# Fitting a helical minibinder to a mycobacterial polyketide synthase regulator

A binder at this site has to cover exposed leucines and a phenylalanine while accommodating the acidic and basic side chains around them. The target was a regulator of polyketide synthase expression from Mycobacteriaceae, possibly a single domain of it, and the binder was a 91-residue helical miniprotein. Every structure and outcome here was computed, with each effect resting on a prediction of the interface and none on measurement.

Target sequence: MLGKAYGPDRLHDLVHPGIVGLIEQRRDDLLRTLETYLANGGDVRRTSEELFLHRSTLYYRLEKLTEAVGGDLSDGETRFELMLSLRLARLAGLYHPDSTDV

Starting binder: SEDERELRALRRLLANLSEEEARRVARLAVRYLEKIAQRLRRRAEREGLRESEAEALFRIAVRLIREVFRGLPPEAQEAFDEFERRRLEEQ

Backbone model:
Amino acid sequence: MLGKAYGPDRLHDLVHPGIVGLIEQRRDDLLRTLETYLANGGDVRRTSEELFLHRSTLYYRLEKLTEAVGGDLSDGETRFELMLSLRLARLAGLYHPDSTDV
Amino acid sequence: SEDERELRALRRLLANLSEEEARRVARLAVRYLEKIAQRLRRRAEREGLRESEAEALFRIAVRLIREVFRGLPPEAQEAFDEFERRRLEEQ
Repeated sequence: MLGKAYGPDRLHDLVHPGIVGLIEQRRDDLLRTLETYLANGGDVRRTSEELFLHRSTLYYRLEKLTEAVGGDLSDGETRFELMLSLRLARLAGLYHPDSTDV
Repeated sequence: SEDERELRALRRLLANLSEEEARRVARLAVRYLEKIAQRLRRRAEREGLRESEAEALFRIAVRLIREVFRGLPPEAQEAFDEFERRRLEEQ
């Protein structure tokens, strides 16, 4: 699919730069938090419950995510872009959450 | 799992969209492709990425995004066909 002519660094061009940065920094904690937040449509209460976090901890992580992606996570179009970017990262083989849990 | 939940949520979202909502989702996906195209163009102008490589990477992005949105009704998927057609005509 991706061909050897396009190494992993070239495939990062298909993904939001903030997501690439989190992947390169091995911030799986933030990536999982982002995925859960996006899956819950930005619902902080449901997200904190699912992750077993106090709301203050979730807000702290969302602040770090905002710094990393440079956008407003409360904005629906920003959340849509990030959801799509995470999906592209998985399809491109740049990010696989199961491998980090083993 | 979080992966399975995200996939189910996306499938439900796509399957239950009204025609207007499906068109909006398709337009947002096209806007994202335009952002990728701009980033690849800037790389080709500034960082030594050849134009043929930028186009190949962009075609990969289009394929992957269409895979993500495969569940949209046909009229919404026309946005992707129209976008690609316009790009080819501009070349």

In the starting model, binder helices 2 and 3 covered the target's Phe80, Leu84 and Leu88, while helix 1 formed salt bridges with its Glu50 and Arg90. All edits refer to the binder.

## The central hydrophobic patch

The first variant combined Y32V in helix 2 with I65L in helix 3, and against the starting design it ranked far lower for predicted binding. Binder Tyr32 had lain against the target's Leu84, Ser85 and Leu88 and hydrogen-bonded to Ser85, while binder Ile65 touched the same leucines. The variant could not be placed reliably, so neither edit could be blamed individually.

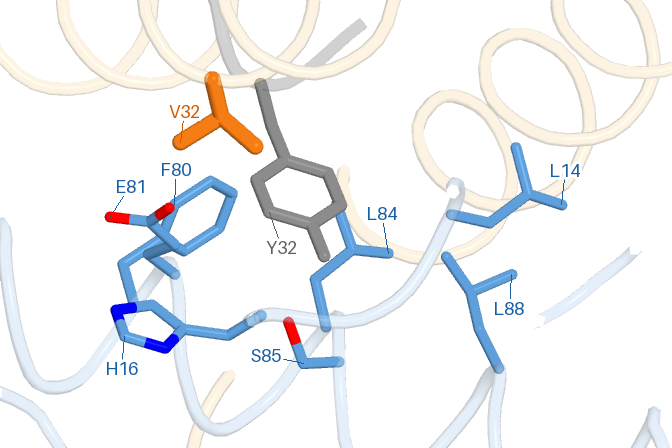
Y32V near target Leu84, Ser85 and Leu88, with the old side chain in gray, the new one in orange and target residues in blue. Each close-up shows one of several predicted models, with close polar atoms joined by dashes; the discussion ignores those that don't recur across predictions.

L7Y, L28A, R43T and L49F together also gave a much worse predicted binder, with no dependable pose. Originally, Leu7 grazed the target's Arg87, Leu28 met its Glu77 and Phe80, Arg43 paired with its Asp13, and Leu49 rested against its Arg10. Disturbing such widely separated supports at once may have been too much.

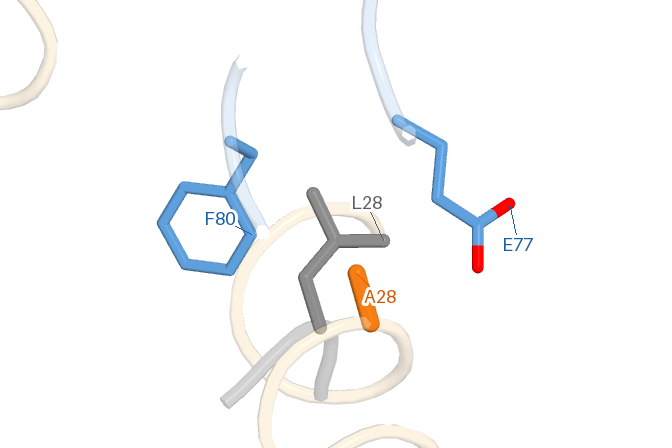
L28A beside target Glu77 and Phe80.

L64E, in helix 3, looked like an improvement in the prediction and was carried forward. Leu64 had touched target Leu88 and Leu91, and the glutamate kept only Leu91. Meanwhile, binder Leu10 gained contact with target Phe80 and Leu84. The target's Arg87 lay nearby and could plausibly favor an acid, although a salt bridge to it appeared only in later models.

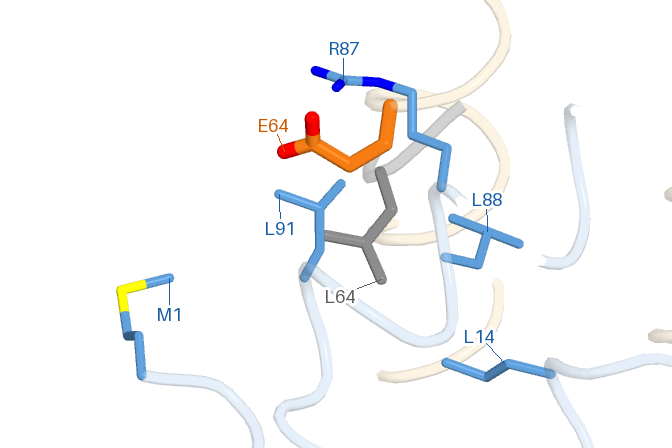
L64E with target Arg87, Leu88 and Leu91.

## Helix 1 and the neighboring faces of helices 2 and 3

The variant carrying D3E, E6Q, L10M and I60F ranked higher for predicted binding than the best design so far, and all four edits were kept. Binder positions 3 and 6 gave up their salt bridges to target Arg90. Glu3 instead lay against the target's Arg90 and Leu91 and made a backbone hydrogen bond with Arg87, while Gln6 bonded to the target's Leu86 backbone and removed an acid from beside its Glu35.

Binder Met10 met target Met83 and Arg87, and Phe60 extended its position's reach from target Leu2 to Leu14 and Leu91. Less repulsion and broader hydrophobic coverage were both plausible contributors, but no edit was isolated.

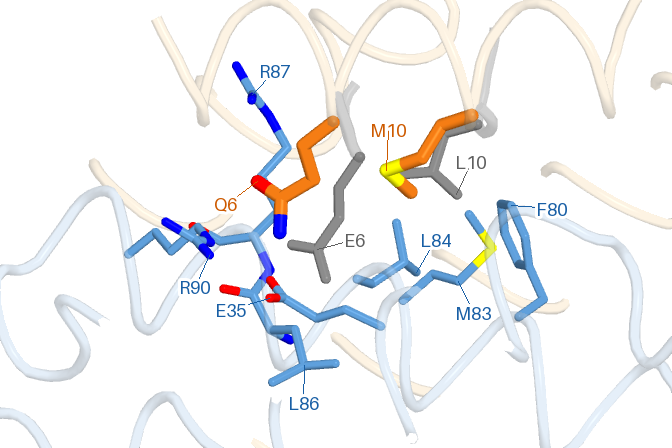
E6Q and L10M among target Glu35, Met83, Leu86, Arg87 and Arg90.

L28A with A29M, both in helix 2, gave a worse predicted binder. Ala28 still reached target Glu77. Ala29 had only brushed the target's Phe80 and Leu84, whereas methionine pressed against both and against Glu81. However, binder Ile65 lost target Leu88 and binder Phe69 lost target Phe80, suggesting that the added bulk displaced helix 3.

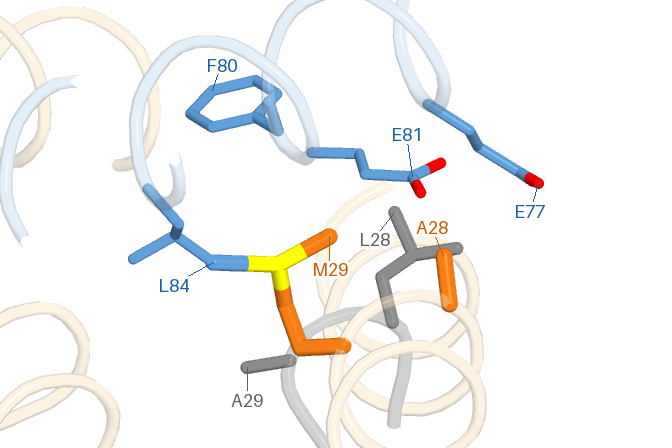
A29M and L28A facing target Glu77, Phe80, Glu81 and Leu84.

G48Y with F60D looked like a large step backward in the prediction. Loop position 48 had no persistent target contact with either side chain. At position 60, aspartate lost the ring's contacts with target Leu2, Leu14 and Leu91 and only skimmed target Tyr6. A short, charged group among leucines was the likelier problem, though replacing a loop glycine could also have strained the binder.

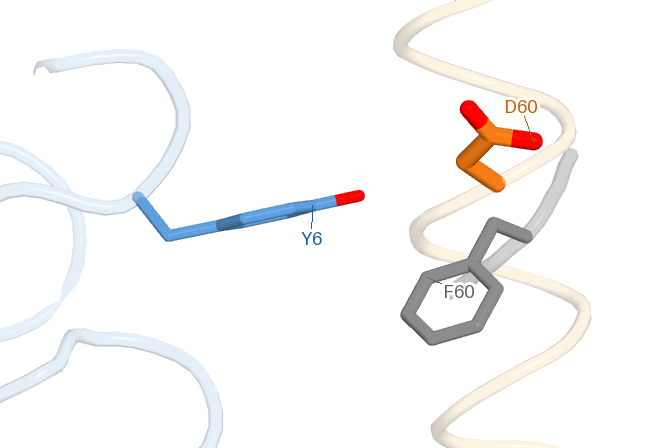
F60D near target Tyr6, with the old binder superimposed on the new pose.

The A9F and D81E variant ranked about level with the best design so far for predicted binding and was not kept. Binder Phe9 made fuller contact with target Ala39 than alanine had and reached target Met83, but binder Glu3 and Gln6 lost interactions with target Arg87. These changes may have cancelled out. Binder position 81, in helix 4, stayed off the interface.

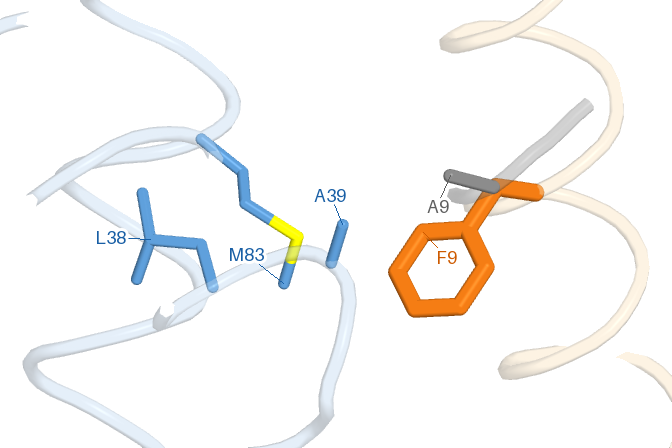
A9F beside target Leu38, Ala39 and Met83.

## Helix 2 and the surrounding charges

V25I with Y32V was predicted to be roughly neutral and was set aside. Binder Ile25 touched target Phe80 as valine had. Tyr32 had by now been hydrogen-bonding to the target's Ser85 and to the backbone of its Leu14 and His16. Valine lost these bonds and kept only contact with target Glu81. Helix 1 also rearranged its contacts, with Met10 reaching target Phe80, which may have compensated.

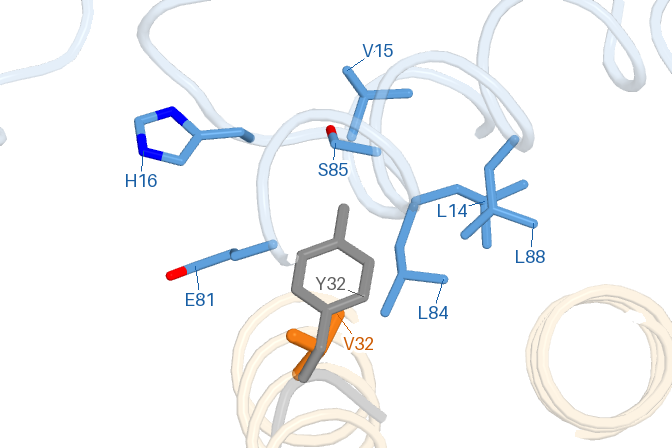
Y32V with target Leu14, His16, Glu81 and Ser85.

L28A alone looked like a wash in the prediction, and leucine stayed. Alanine preserved the contact with target Glu77, so the longer side chain apparently added little. This pointed to A29M as the costly part of the earlier pair.

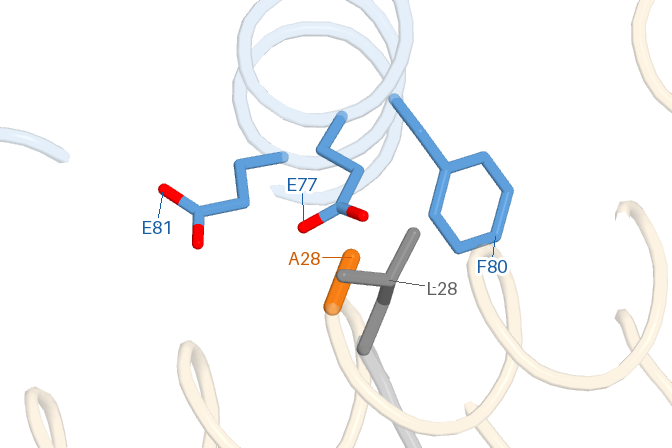
L28A alongside target Glu77, Phe80 and Glu81.

The variant with R5F, R31E, L40R and L57I ranked below the best design so far for predicted binding. Phe5 lost the arginine's marginal contact with target Glu50, and Glu31 lost the salt bridge to target Glu77. Arg40 still lay against the target's Asp13, while Ile57 kept its Tyr6 and Leu14 but exchanged Arg10 for Leu11. The charge reversal near Glu77 was a reasonable suspect, though it was never tested alone.

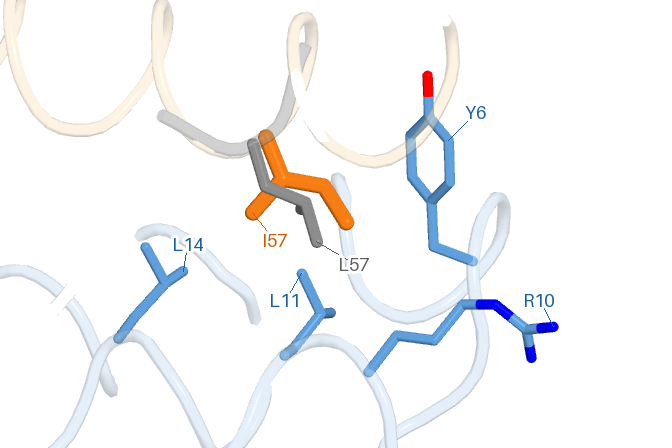
L57I among target Tyr6, Arg10, Leu11 and Leu14.

L7M, A9E, R31H and V68R produced a far worse predicted binder whose position on the target was uncertain. Beforehand, Leu7 touched the target's Arg87, Ala9 grazed its Ala39, Arg31 paired with its Glu77, and Val68 sat lightly against its Leu84 and Arg87. An arginine at 68 might have repelled Arg87, but without a trustworthy complex that remained conjecture.

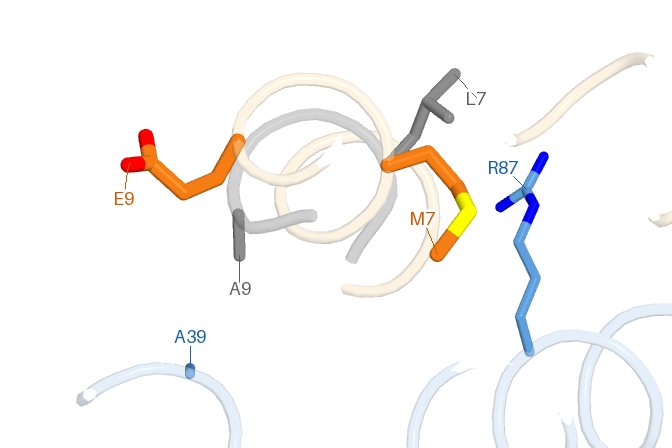
A9E and L7M near target Ala39 and Arg87, with the variant superimposed on the earlier design's pose.

Y32V on its own made little difference to predicted binding and was not adopted. Valine again lost the tyrosine's hydrogen bonds and retained target Glu81, while binder Met10 picked up target Phe80. An elaborate polar network was thus dispensable in this background. The first variant's poor result may have reflected I65L, the combination, or the different starting interface.

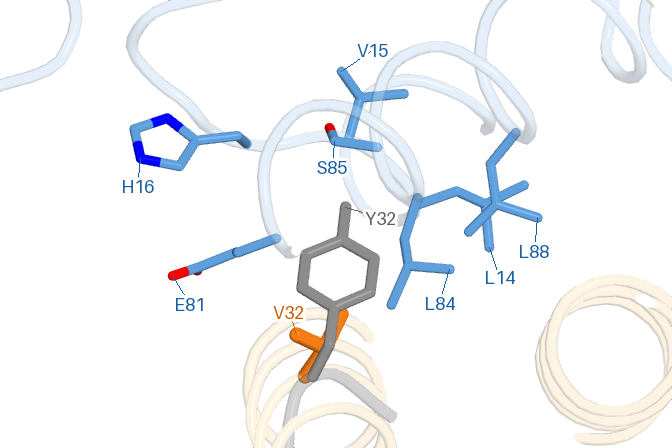
Y32V amid target Leu14, His16, Glu81, Leu84 and Ser85.

A29M alone ranked far lower for predicted binding than the best design so far. The methionine reached target Phe80, but binder Ile65 lost target Leu84 and binder Tyr32 lost its bond to the target's His16 backbone. I took this to mean that position 29 had little spare room. The milder loss when L28A accompanied it would fit the smaller neighbor relieving some crowding.

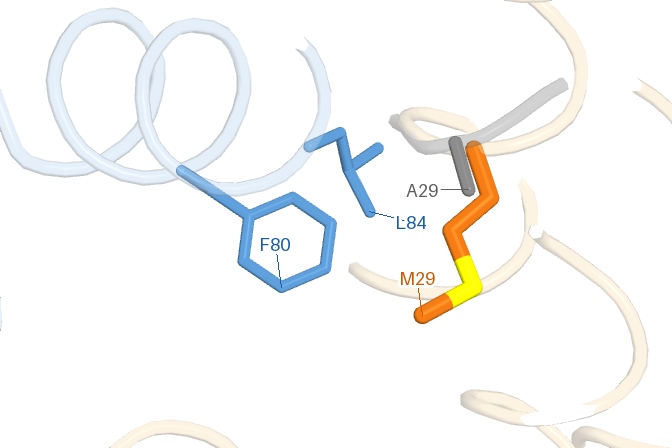
A29M against target Phe80 and Leu84.

R39E, A56E, E64R and F69M together gave a worse predicted binder, and the pose shifted. Binder Arg39 had bonded to the target's Asp13 backbone, whereas Glu39 bonded to target Tyr6 and touched Leu91 and Ala92. Arg64 lost the glutamate's salt bridge to target Arg87, Glu56 lost a faint contact with target Tyr6, and Met69 kept target Phe80. Both charge reversals put like charges where partners had been, which may have driven the movement.

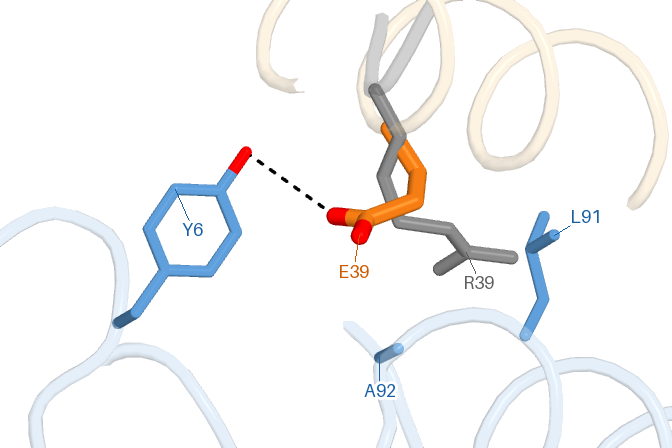
R39E with target Tyr6, Leu91 and Ala92, the old binder superimposed on the new pose.

## The surface around target Glu77 and Phe80

L13Y with A26I looked like an improvement in the prediction, and both edits were kept. In helix 1, Leu13 had touched target Met83. Tyrosine instead lay against the target's Gly76 and Phe80 and hydrogen-bonded to its Glu77 backbone, suiting a surface that offered both a ring and accessible main chain. Binder position 26 had no persistent target contact before or after. Tyrosine was the more obvious explanation, although Ile26 could have helped through the binder's own fold.

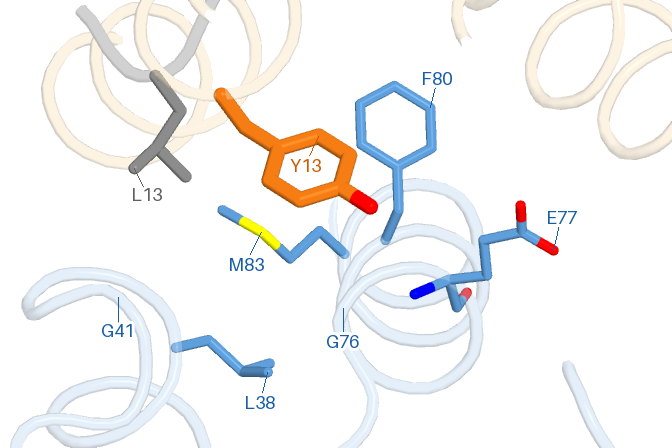
L13Y near target Gly76, Glu77, Phe80 and Met83.

The R24Q and A29P variant ranked far below the best design so far for predicted binding. Gln24 lost the arginine's salt bridge to target Glu77, and binder Val25 lost target Phe80. Pro29, like alanine, only grazed target Leu84, but proline lacks the amide hydrogen needed within a helix. The lost charge pair, a distorted helix 2, or both could have been responsible.

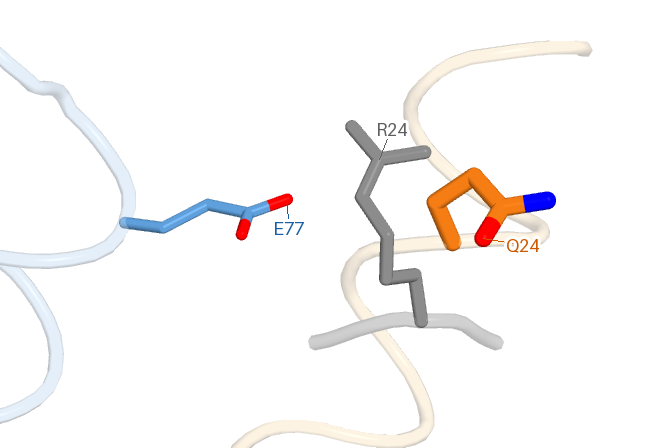
R24Q beside target Glu77.

## The assembled interface

The best design overall carried D3E, E6Q, L10M, L13Y, A26I, I60F and L64E. It ranked far above the start for predicted binding, with a confidently modelled interface.

Final binder: SEEERQLRAMRRYLANLSEEEARRVIRLAVRYLEKIAQRLRRRAEREGLRESEAEALFRFAVREIREVFRGLPPEAQEAFDEFERRRLEEQ

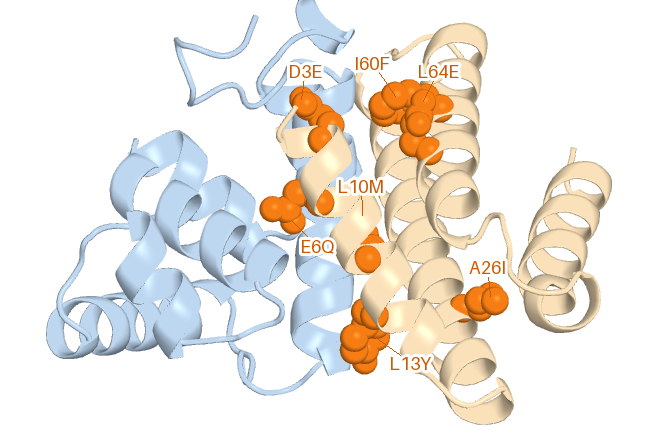
The final complex, with the target in pale blue, the binder in pale orange and side chains that differ from the start as orange spheres.

The predictions favored a hydrophobic center, with binder Met10, Tyr13, Leu14, Val25, Val68 and Phe69 gathered around target Phe80, and binder Phe60 and Ile65 covering the target's Leu84, Leu88 and Leu91. Around it, the preferred design had binder Glu64 opposite target Arg87, neutral Gln6 near target Glu35, and binder arginines at 5, 24, 39 and 43 facing the target's Glu50, Glu77, Asp13 and Asp9. Only Glu64 earned its gain alone, so the other assignments were less certain.

Binder positions 28 and 32 each tolerated a smaller side chain in the background tested, while position 29 did best as alanine. The predictions argued most directly against bulk at 29 and, from combined edits, against proline there, an acid at 60, and removing or reversing the charges that complemented the target's rim.